A minibinder against tRNA pseudouridine synthase B

The binder covered a long surface of tRNA pseudouridine synthase B, running from a short strand flanked by helices, past a nonpolar helical patch, to a region rich in loops and charged side chains.

Target sequence: MDESYSDVIILADKPKEWSSNGVLNVLKKKLGIKKAGHSGTLDPMATGLLVICTGKMTKKISGFIDYNKEYEGIIKIGAKTESFDTETEEYDLTDASHVTDEDVEAVRKKFLGEIMQIPPMHSALKHKGKPLYKLARKGKEIDREPRKVTVSEFELKRVNENELAFRILCSKGTYIRSIANDIGAELGVGGYLKELRRTSVGEFSLGEMDMEINDIRFRVLPSE

Starting binder, 64 residues: MRELAYEVIGKNPKYDVAKVYIIDVFRIKDEDDTFYLFVFEYKGKRVKLVYSEKKKKIIAREVE

This is the structural model for those sequences.
């Protein structure tokens, strides 16, 4: 049987604190792959599905742009971060003990369906060598164009005083960090994305991984 | 990689980065070079830019 990985799709489960590039490099090296690419990066804090195409299959990567994505994770409430996730330190600590399950359900409903989203400012946008993030910190917001995204499924459940567990199915270009921040704002206590796991990209899902290299679990899709 | 996308897009005076909405960024590693596909919306149109890391420049552009 030919064990070539030269023209396949690989579904990898990215471990926490690995970069998407790091996963790609390890698999390329260990499997002897000369050309490979991945769709939809995951930040180091995130885990879950990374879709990797090898060889001729790299031409399919741009076709994944419009796929819906499914995520699960944890939103921490009662604090804010500049990055809207765990990358920066907490500030504006606020007592969240008054938030009820009814409050959480009411907020969940507001984020179901079509919503408007502005990309997070912490993305360190630069204009002529200066990060836009630093400009926003000086109290001057850069006019960012909002974009419509669709949240087709949204589960949101309080699991302790300061944490909401979620599952979300959303359209391309959705920034989960922004949703976490906006949910905290709607609750009046602040919030940010504490945990994130991508569970599907369009037709691709995590499923059972039957291979492992350097703690990276993965499977190779049939070439048919 | 979104940071790289904004940096590369921002060097082109055609684009006001404050109006750029990044949809996705793709990476393709070949033996000799790494290519990035930046997909974003700008003034209601989808733009795809292919950036060569080795050449440090955009080598292809498609606007829908």
């Amino acid at each position: 049987m030919d064990e070539s990985y030269s023209d396949v799709i690989i579904l990898a489960d990215k471990p926490k604190e690995w970069s998407s590039n790091g996963v790609l490099n390890v698999l390329k090296k260990k499997l002897g792959i000369k050309k490979a690419g991945h769709s939809g990066t995951l930040d180091p804090m995130a885990t879950g599905l990374l879709v990797i195409c090898t060889g001729k299959m790299t031409k399919k990567i741009s076709g994944f742009i419009d796929y819906n994505k499914e995520y699960e994770g944890i939103i921490k409430i009662g604090a804010k971060t500049e990055s809207f996730d765990t990358e920066t330190e907490e500030y504006d600590l606020t007592d969240a003990s008054h938030v009820t399950d009814e409050d959480v359900e009411a907020v969940r409903k507001k984020f179901l369906g079509e919503i408007m989203q502005i990309p997070p400012m912490h993305s360190a946008l630069k204009h002529k060598g200066k990060p836009l993030y630093k400009l926003a910190r000086k109290g001057k917001e850069i006019d960012r164009e909002p974009r419509k995204v669709t949240v087709s499924e949204f589960e949101l459940k309080r699991v302790n005083e300061n944490e909401l567990a979620f599952r979300i199915l959303c359209s391309k270009g959705t920034y989960i960090r922004s949703i976490a921040n906006d949910i905290g704002a709607e609750l009046g206590v602040g919030g940010y994305l504490k945990e994130l796991r991508r569970t599907s990209v369009g037709e691709f899902s995590l499923g059972e991984m039957d291979m492992e290299i350097n703690d990276i679990r993965f499977r190779v899709l049939p070439s048919e | 990689m979104r940071e790289l996308a904004y940096e590369v897009i921002g060097k082109n005076p055609k684009y006001d980065v404050a109006k750029v909405y990044i949809i996705d960024v793709f990476r393709i590693k070949d033996e000799d070079d790494t290519f990035y596909l930046f997909v974003f919306e700008y003034k209601g149109k989808r733009v795809k830019l292919v950036y060569s890391e080795k050449k440090k420049k955009i080598i292809a552009r498609e606007v829908e």

All structures and effects on binding here were computed, not measured. Each design was made from, and compared with, the best one so far, called the template.

Design 1. The predicted effect of Ile28→Asn on target engagement was a large reduction. Ile28, in the binder's first strand, had rested against target Lys35, Thr58 and Ile61. The variant could not be placed reliably, perhaps because a polar amide suited this largely nonpolar patch poorly.

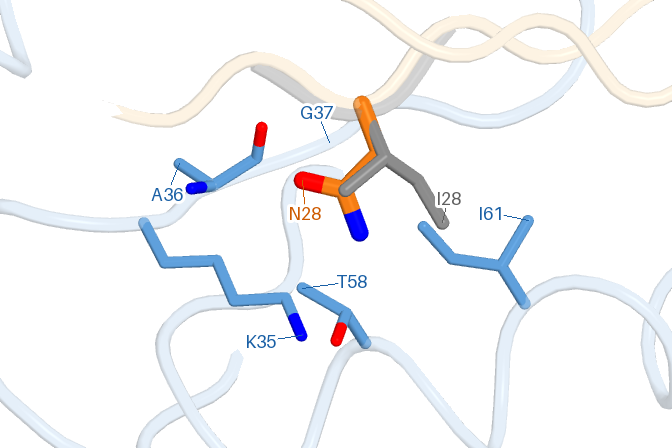
Ile28→Asn laid onto the template's pose, with the old side chain gray, the new one orange, and target residues including Lys35, Thr58 and Ile61 blue. The close-ups each come from a single predicted structure, whose polar contacts are dashed; the discussion ignores those that don't recur across predictions.

Design 2. With Glu3→Thr and Phe26→Thr, the binder was expected to bind far less avidly. Its helical Glu3 had only grazed target Ser123 and Ala124, while first-strand Phe26 had covered target Ser39, Ile61 and Ile65. No dependable pose emerged, and neither mutation could be blamed alone.

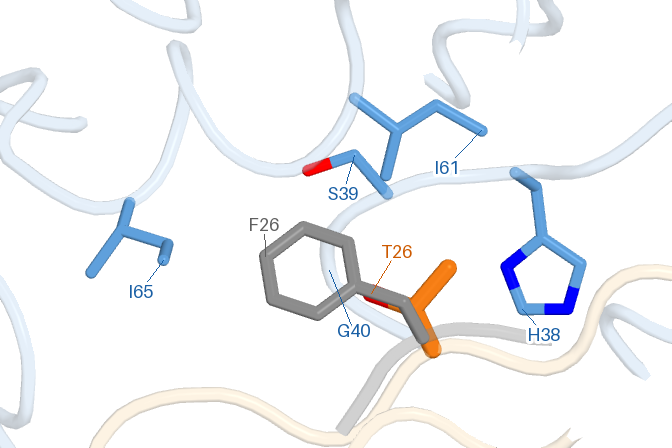
Phe26→Thr laid onto the template's pose, near target Ser39, Ile61 and Ile65.

Design 3. The Arg27→Met variant's modelled grip was tighter than before. This first-strand residue gave up a hydrogen bond to target His38 but kept their backbone pairing and its packing against target Asn21 and His38. Methionine also reached target Leu24, a nonpolar contact that plausibly explained the gain. This became the template.

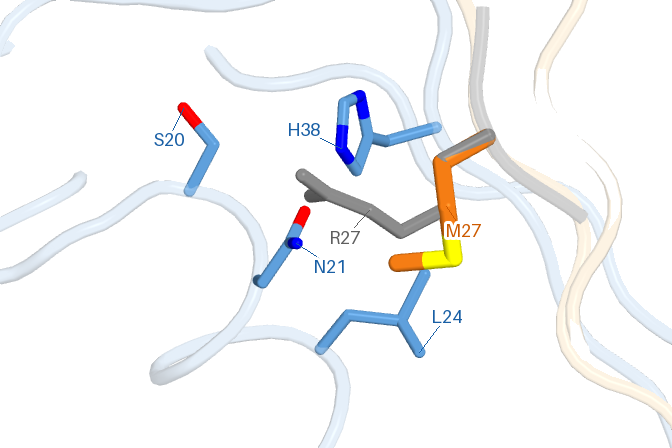
Arg27→Met beside target Asn21, Leu24 and His38.

Design 4. Checked in silico, Tyr21→Thr looked like a downgrade. In the binder's first strand, tyrosine had hydrogen-bonded to target Gln117 and the Gly173 backbone. Threonine still touched target Pro119, Arg147 and Tyr175 but made neither bond, suggesting it was too short to span the site.

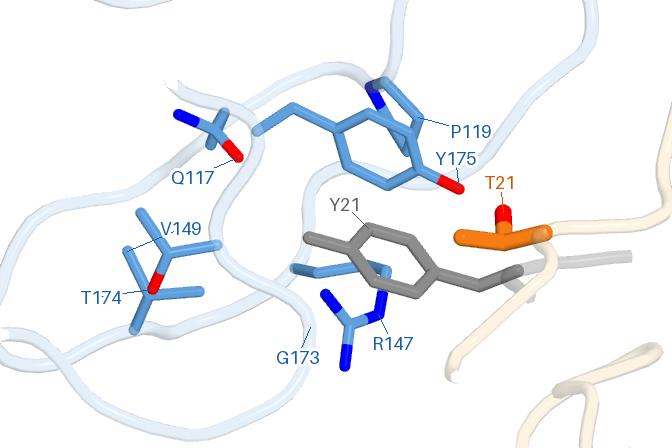
Tyr21→Thr among target Gln117, Pro119, Arg147 and Tyr175.

Design 5. Computed against the template, Asp24→Pro was strongly negative for binding. The binder's Asp24 had only brushed target Ser39, Gly40, Thr41 and Lys69, and the variant had no trustworthy placement. Proline restricts the backbone and lacks an amide hydrogen, so it may have distorted the first strand.

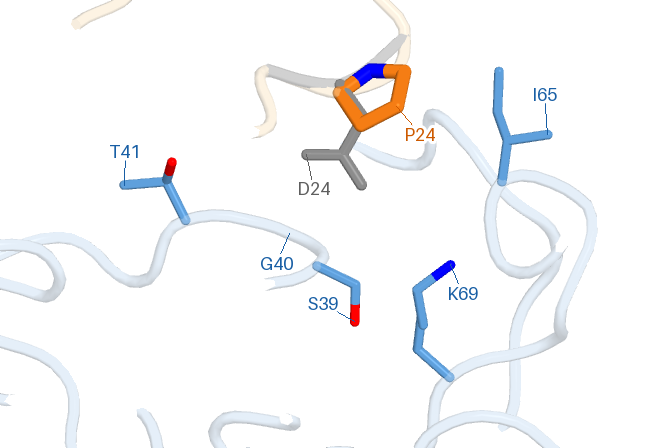
Asp24→Pro near target Ser39, Gly40 and Thr41.

Design 6. Together, Lys19→Glu and Tyr21→Trp reduced predicted engagement. Binder loop position 19 reversed its charge and traded a faint contact with target Asp143 for one with Arg144. Tryptophan kept the bond to the target's Gly173 backbone but merely leaned on Gln117 without bonding. Either mutation could have been responsible.

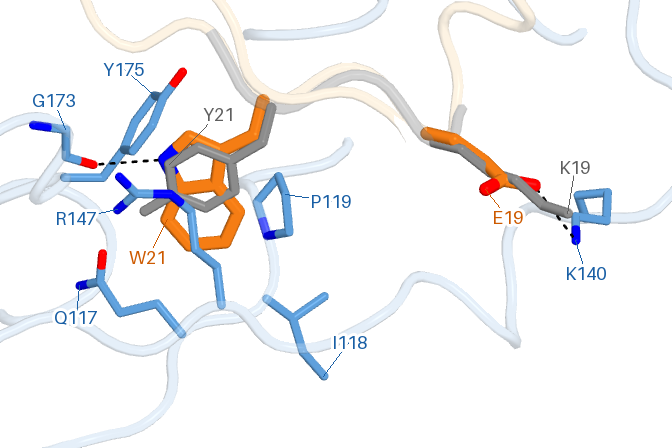
Tyr21→Trp and Lys19→Glu with target Gln117, Pro119, Lys140 and Arg147.

Design 7. With Tyr21→Trp and Lys29→Gln, the binder was expected to bind much as before, and the template stayed. Tryptophan lost the bond to target Gln117 but reached Val149, while glutamine, farther along the first strand, lost a hydrogen bond to target Asn25. Neither bond seemed indispensable, although opposing effects might have cancelled.

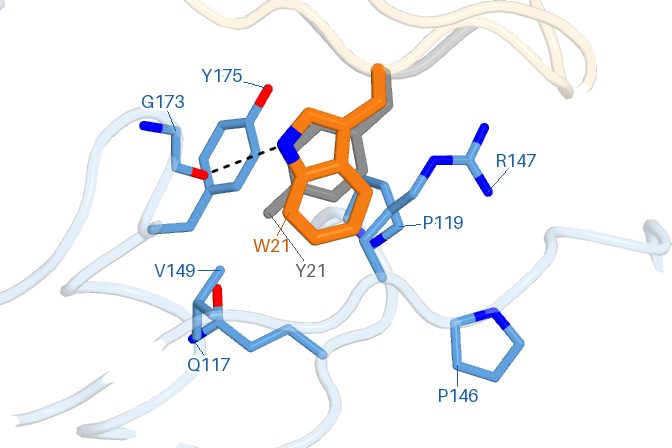
Tyr21→Trp among target Pro119, Arg147, Val149 and Tyr175.

Design 8. The variant carrying Phe26→Thr and Glu41→Gln had a firmer predicted grip. Threonine retained the contacts with target Ser39, Ile61 and Ile65. Glutamine, in the binder's second strand, stayed against target Arg147 without the former salt bridge, and binder Asp24 gained contact with target Ile65. These contacts did not clearly explain the gain, and the contrast with design 2 showed how much context mattered. Both mutations entered the template.

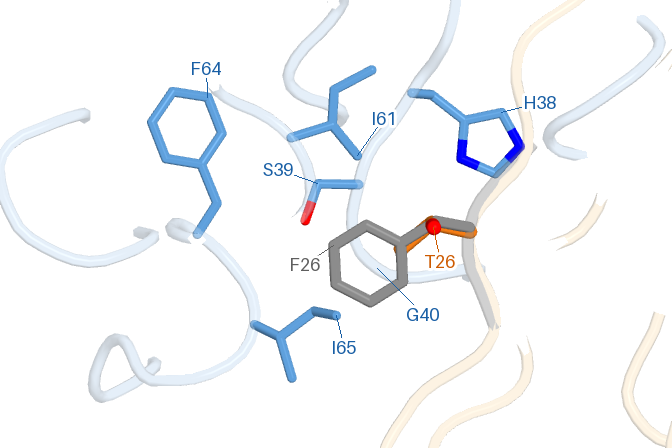
Phe26→Thr beside target Ser39, Ile61 and Ile65.

Design 9. In silico, Thr26→Tyr with Lys29→Arg looked like a major downgrade. Tyrosine added a hydrogen bond to the target's Ile65 backbone, but arginine lost the bond to target Asn25 and brought its positive charge close to target Lys28. The binder also shifted, possibly through repulsion, added bulk or both.

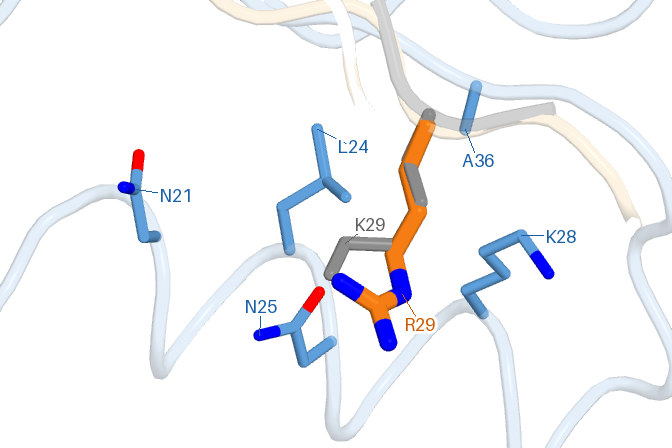
Lys29→Arg near target Asn25, Lys28 and Ala36.

Design 10. For Leu37→His with Lys43→Asn, the computed outcome was strongly negative. The binder's second-strand Leu37 had touched target Ser62, and its loop residue Lys43 had made a backbone hydrogen bond to target Glu145. Without a reliable model of the new complex, the cause remained unclear.

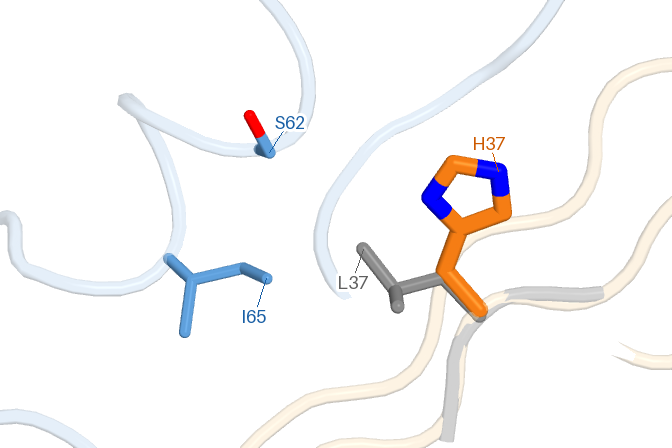
Leu37→His laid onto the template's pose, near target Ser62 and Ile65.

Design 11. The effect of Ile22→Asn and Ile28→Met was a steep fall in predicted engagement. In the binder's first strand, Ile22 had bonded through its backbone to target Tyr175, and Ile28 had met target Lys35, Thr58 and Ile61. The variant's placement was uncertain. Losing two branched, strand-favoring residues may have weakened both strand and packing.

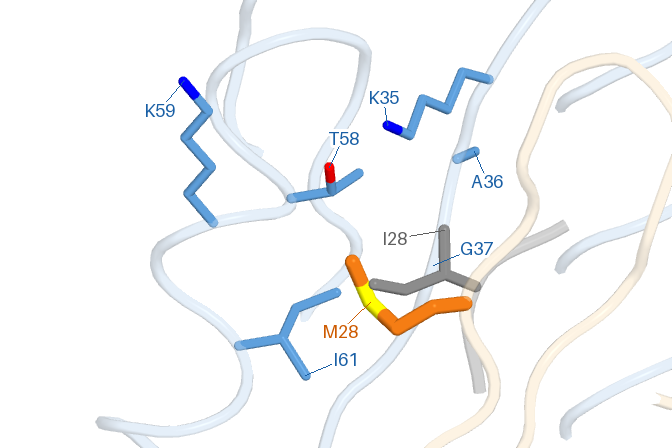
Ile28→Met laid onto the template's pose, near target Lys35, Thr58 and Ile61.

Design 12. With Lys19→Asn and Tyr21→Val, the binder was predicted to bind much less avidly. Asparagine gave up the salt bridge that lysine made with target Asp143 in this template. Valine touched only target Pro119 and Arg147, without either of tyrosine's hydrogen bonds. Both losses could have contributed.

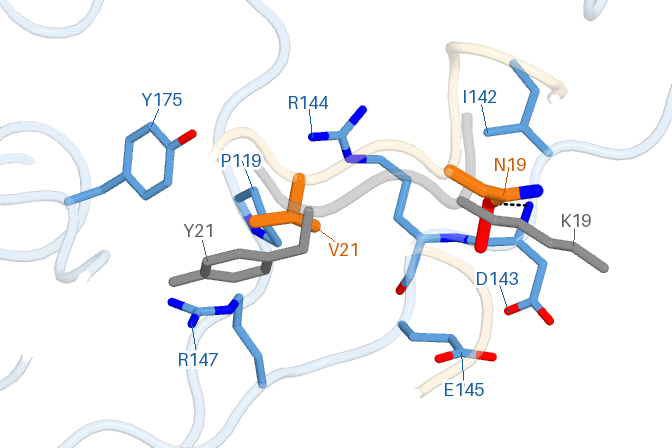
Tyr21→Val and Lys19→Asn with target Pro119, Asp143 and Arg147.

Design 13. The variant carrying Ile22→Leu and Thr26→Phe had a modelled grip about as tight as before, leaving the template unchanged. Leucine preserved the backbone bond to target Tyr175, and phenylalanine added contacts with target Gly40 and Phe64. Losses elsewhere, including binder Leu37's contact with target Ser62, may have offset the gains.

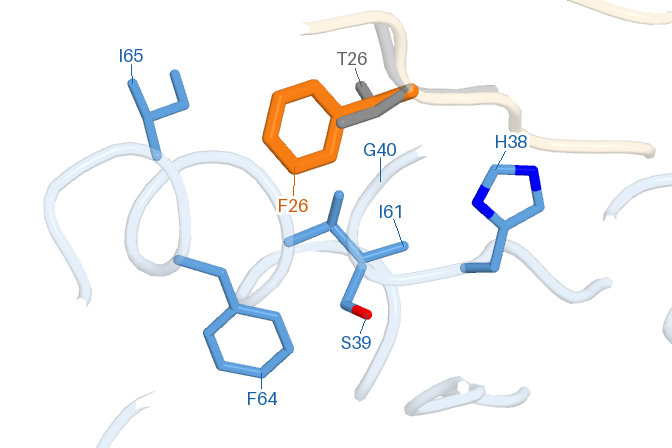
Thr26→Phe beside target Gly40, Ile61, Phe64 and Ile65.

Design 14. Checked in silico, Lys29→Leu looked like an upgrade. Leucine kept the backbone pairing with target Ala36 and, although the hydrogen bond to Asn25 went, nestled against target Leu24, Asn25 and Lys28. Nonpolar packing and removal of a positive charge beside that target lysine probably helped. The mutation was carried forward.

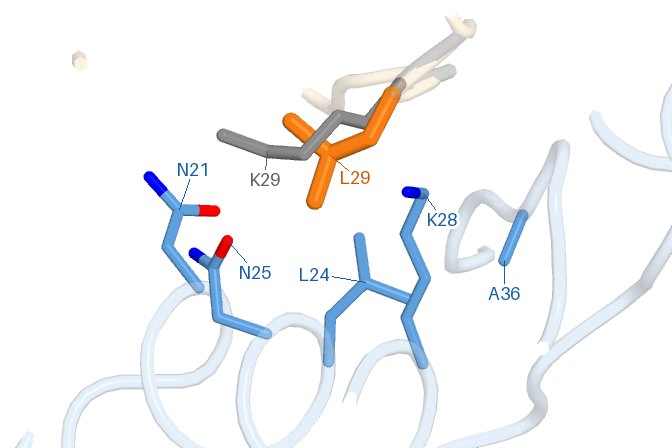
Lys29→Leu beside target Leu24, Asn25 and Lys28.

Design 15. Computed against this new template, Thr26→Phe alone was negative for binding. Here threonine had hydrogen-bonded to both the backbone and the side chain of target His38. Phenylalanine instead lay against target Ser39, Gly40, Ile61 and Ile65, and binder Asp24 lost its bond to target Gly40. In this setting, the extra packing apparently did not repay the lost bonds.

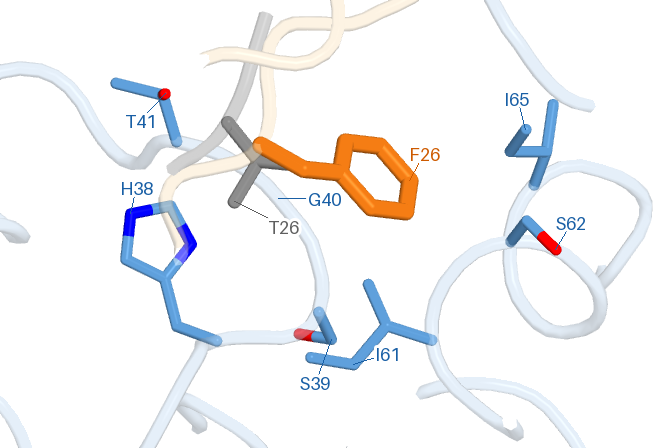
Thr26→Phe near target His38, Ser39, Ile61 and Ile65.

Design 16. Ile28→Tyr greatly reduced predicted engagement. Tyrosine kept contact with target Ile61 but lost Lys35 and Thr58, while binder Thr26 lost its bonds to target His38. The ring was probably a poor fit for a site that suited compact isoleucine.

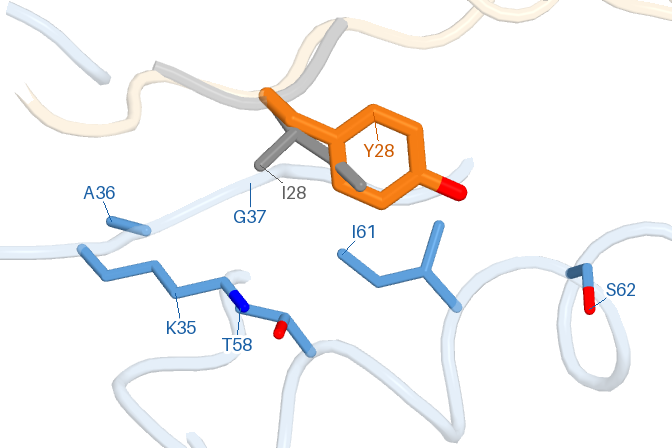
Ile28→Tyr near target Lys35, Thr58 and Ile61.

The best overall was design 14, which carried Phe26→Thr, Arg27→Met, Lys29→Leu and Glu41→Gln. Its predicted binding was far better than the starting binder's, and its interface was modelled with confidence.

Final sequence: MRELAYEVIGKNPKYDVAKVYIIDVTMILDEDDTFYLFVFQYKGKRVKLVYSEKKKKIIAREVE

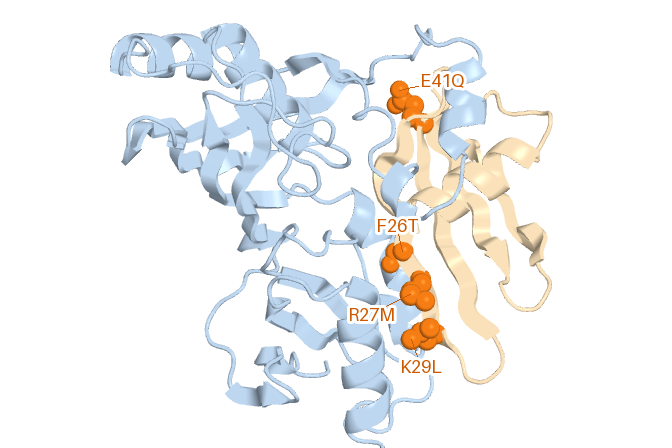
The final complex, with the target pale blue, the binder pale orange, and side chains that differ from the start as orange spheres.

The predictions favored a binder whose first strand carried the interface, with backbone bonds from positions 22, 25, 27 and 29 to target Tyr175, Thr41, His38 and Ala36, respectively. Along that strand they favored nonpolar Met27 and Leu29 beside target Leu24, and compact, branched Ile28 against target Thr58 and Ile61. Binder position 21 did best with an aromatic ring able to hydrogen-bond: tyrosine, or tryptophan in one pairing. Threonine was preferred at binder position 26 once Leu29 was present. The binder's Lys19 and Gln41 met target Asp143 and Arg147, although neither was tested alone.

The predictions disfavored proline at binder position 24, small side chains at 21, and asparagine or tyrosine at 28. They also suggested keeping positive charge away from target Lys28.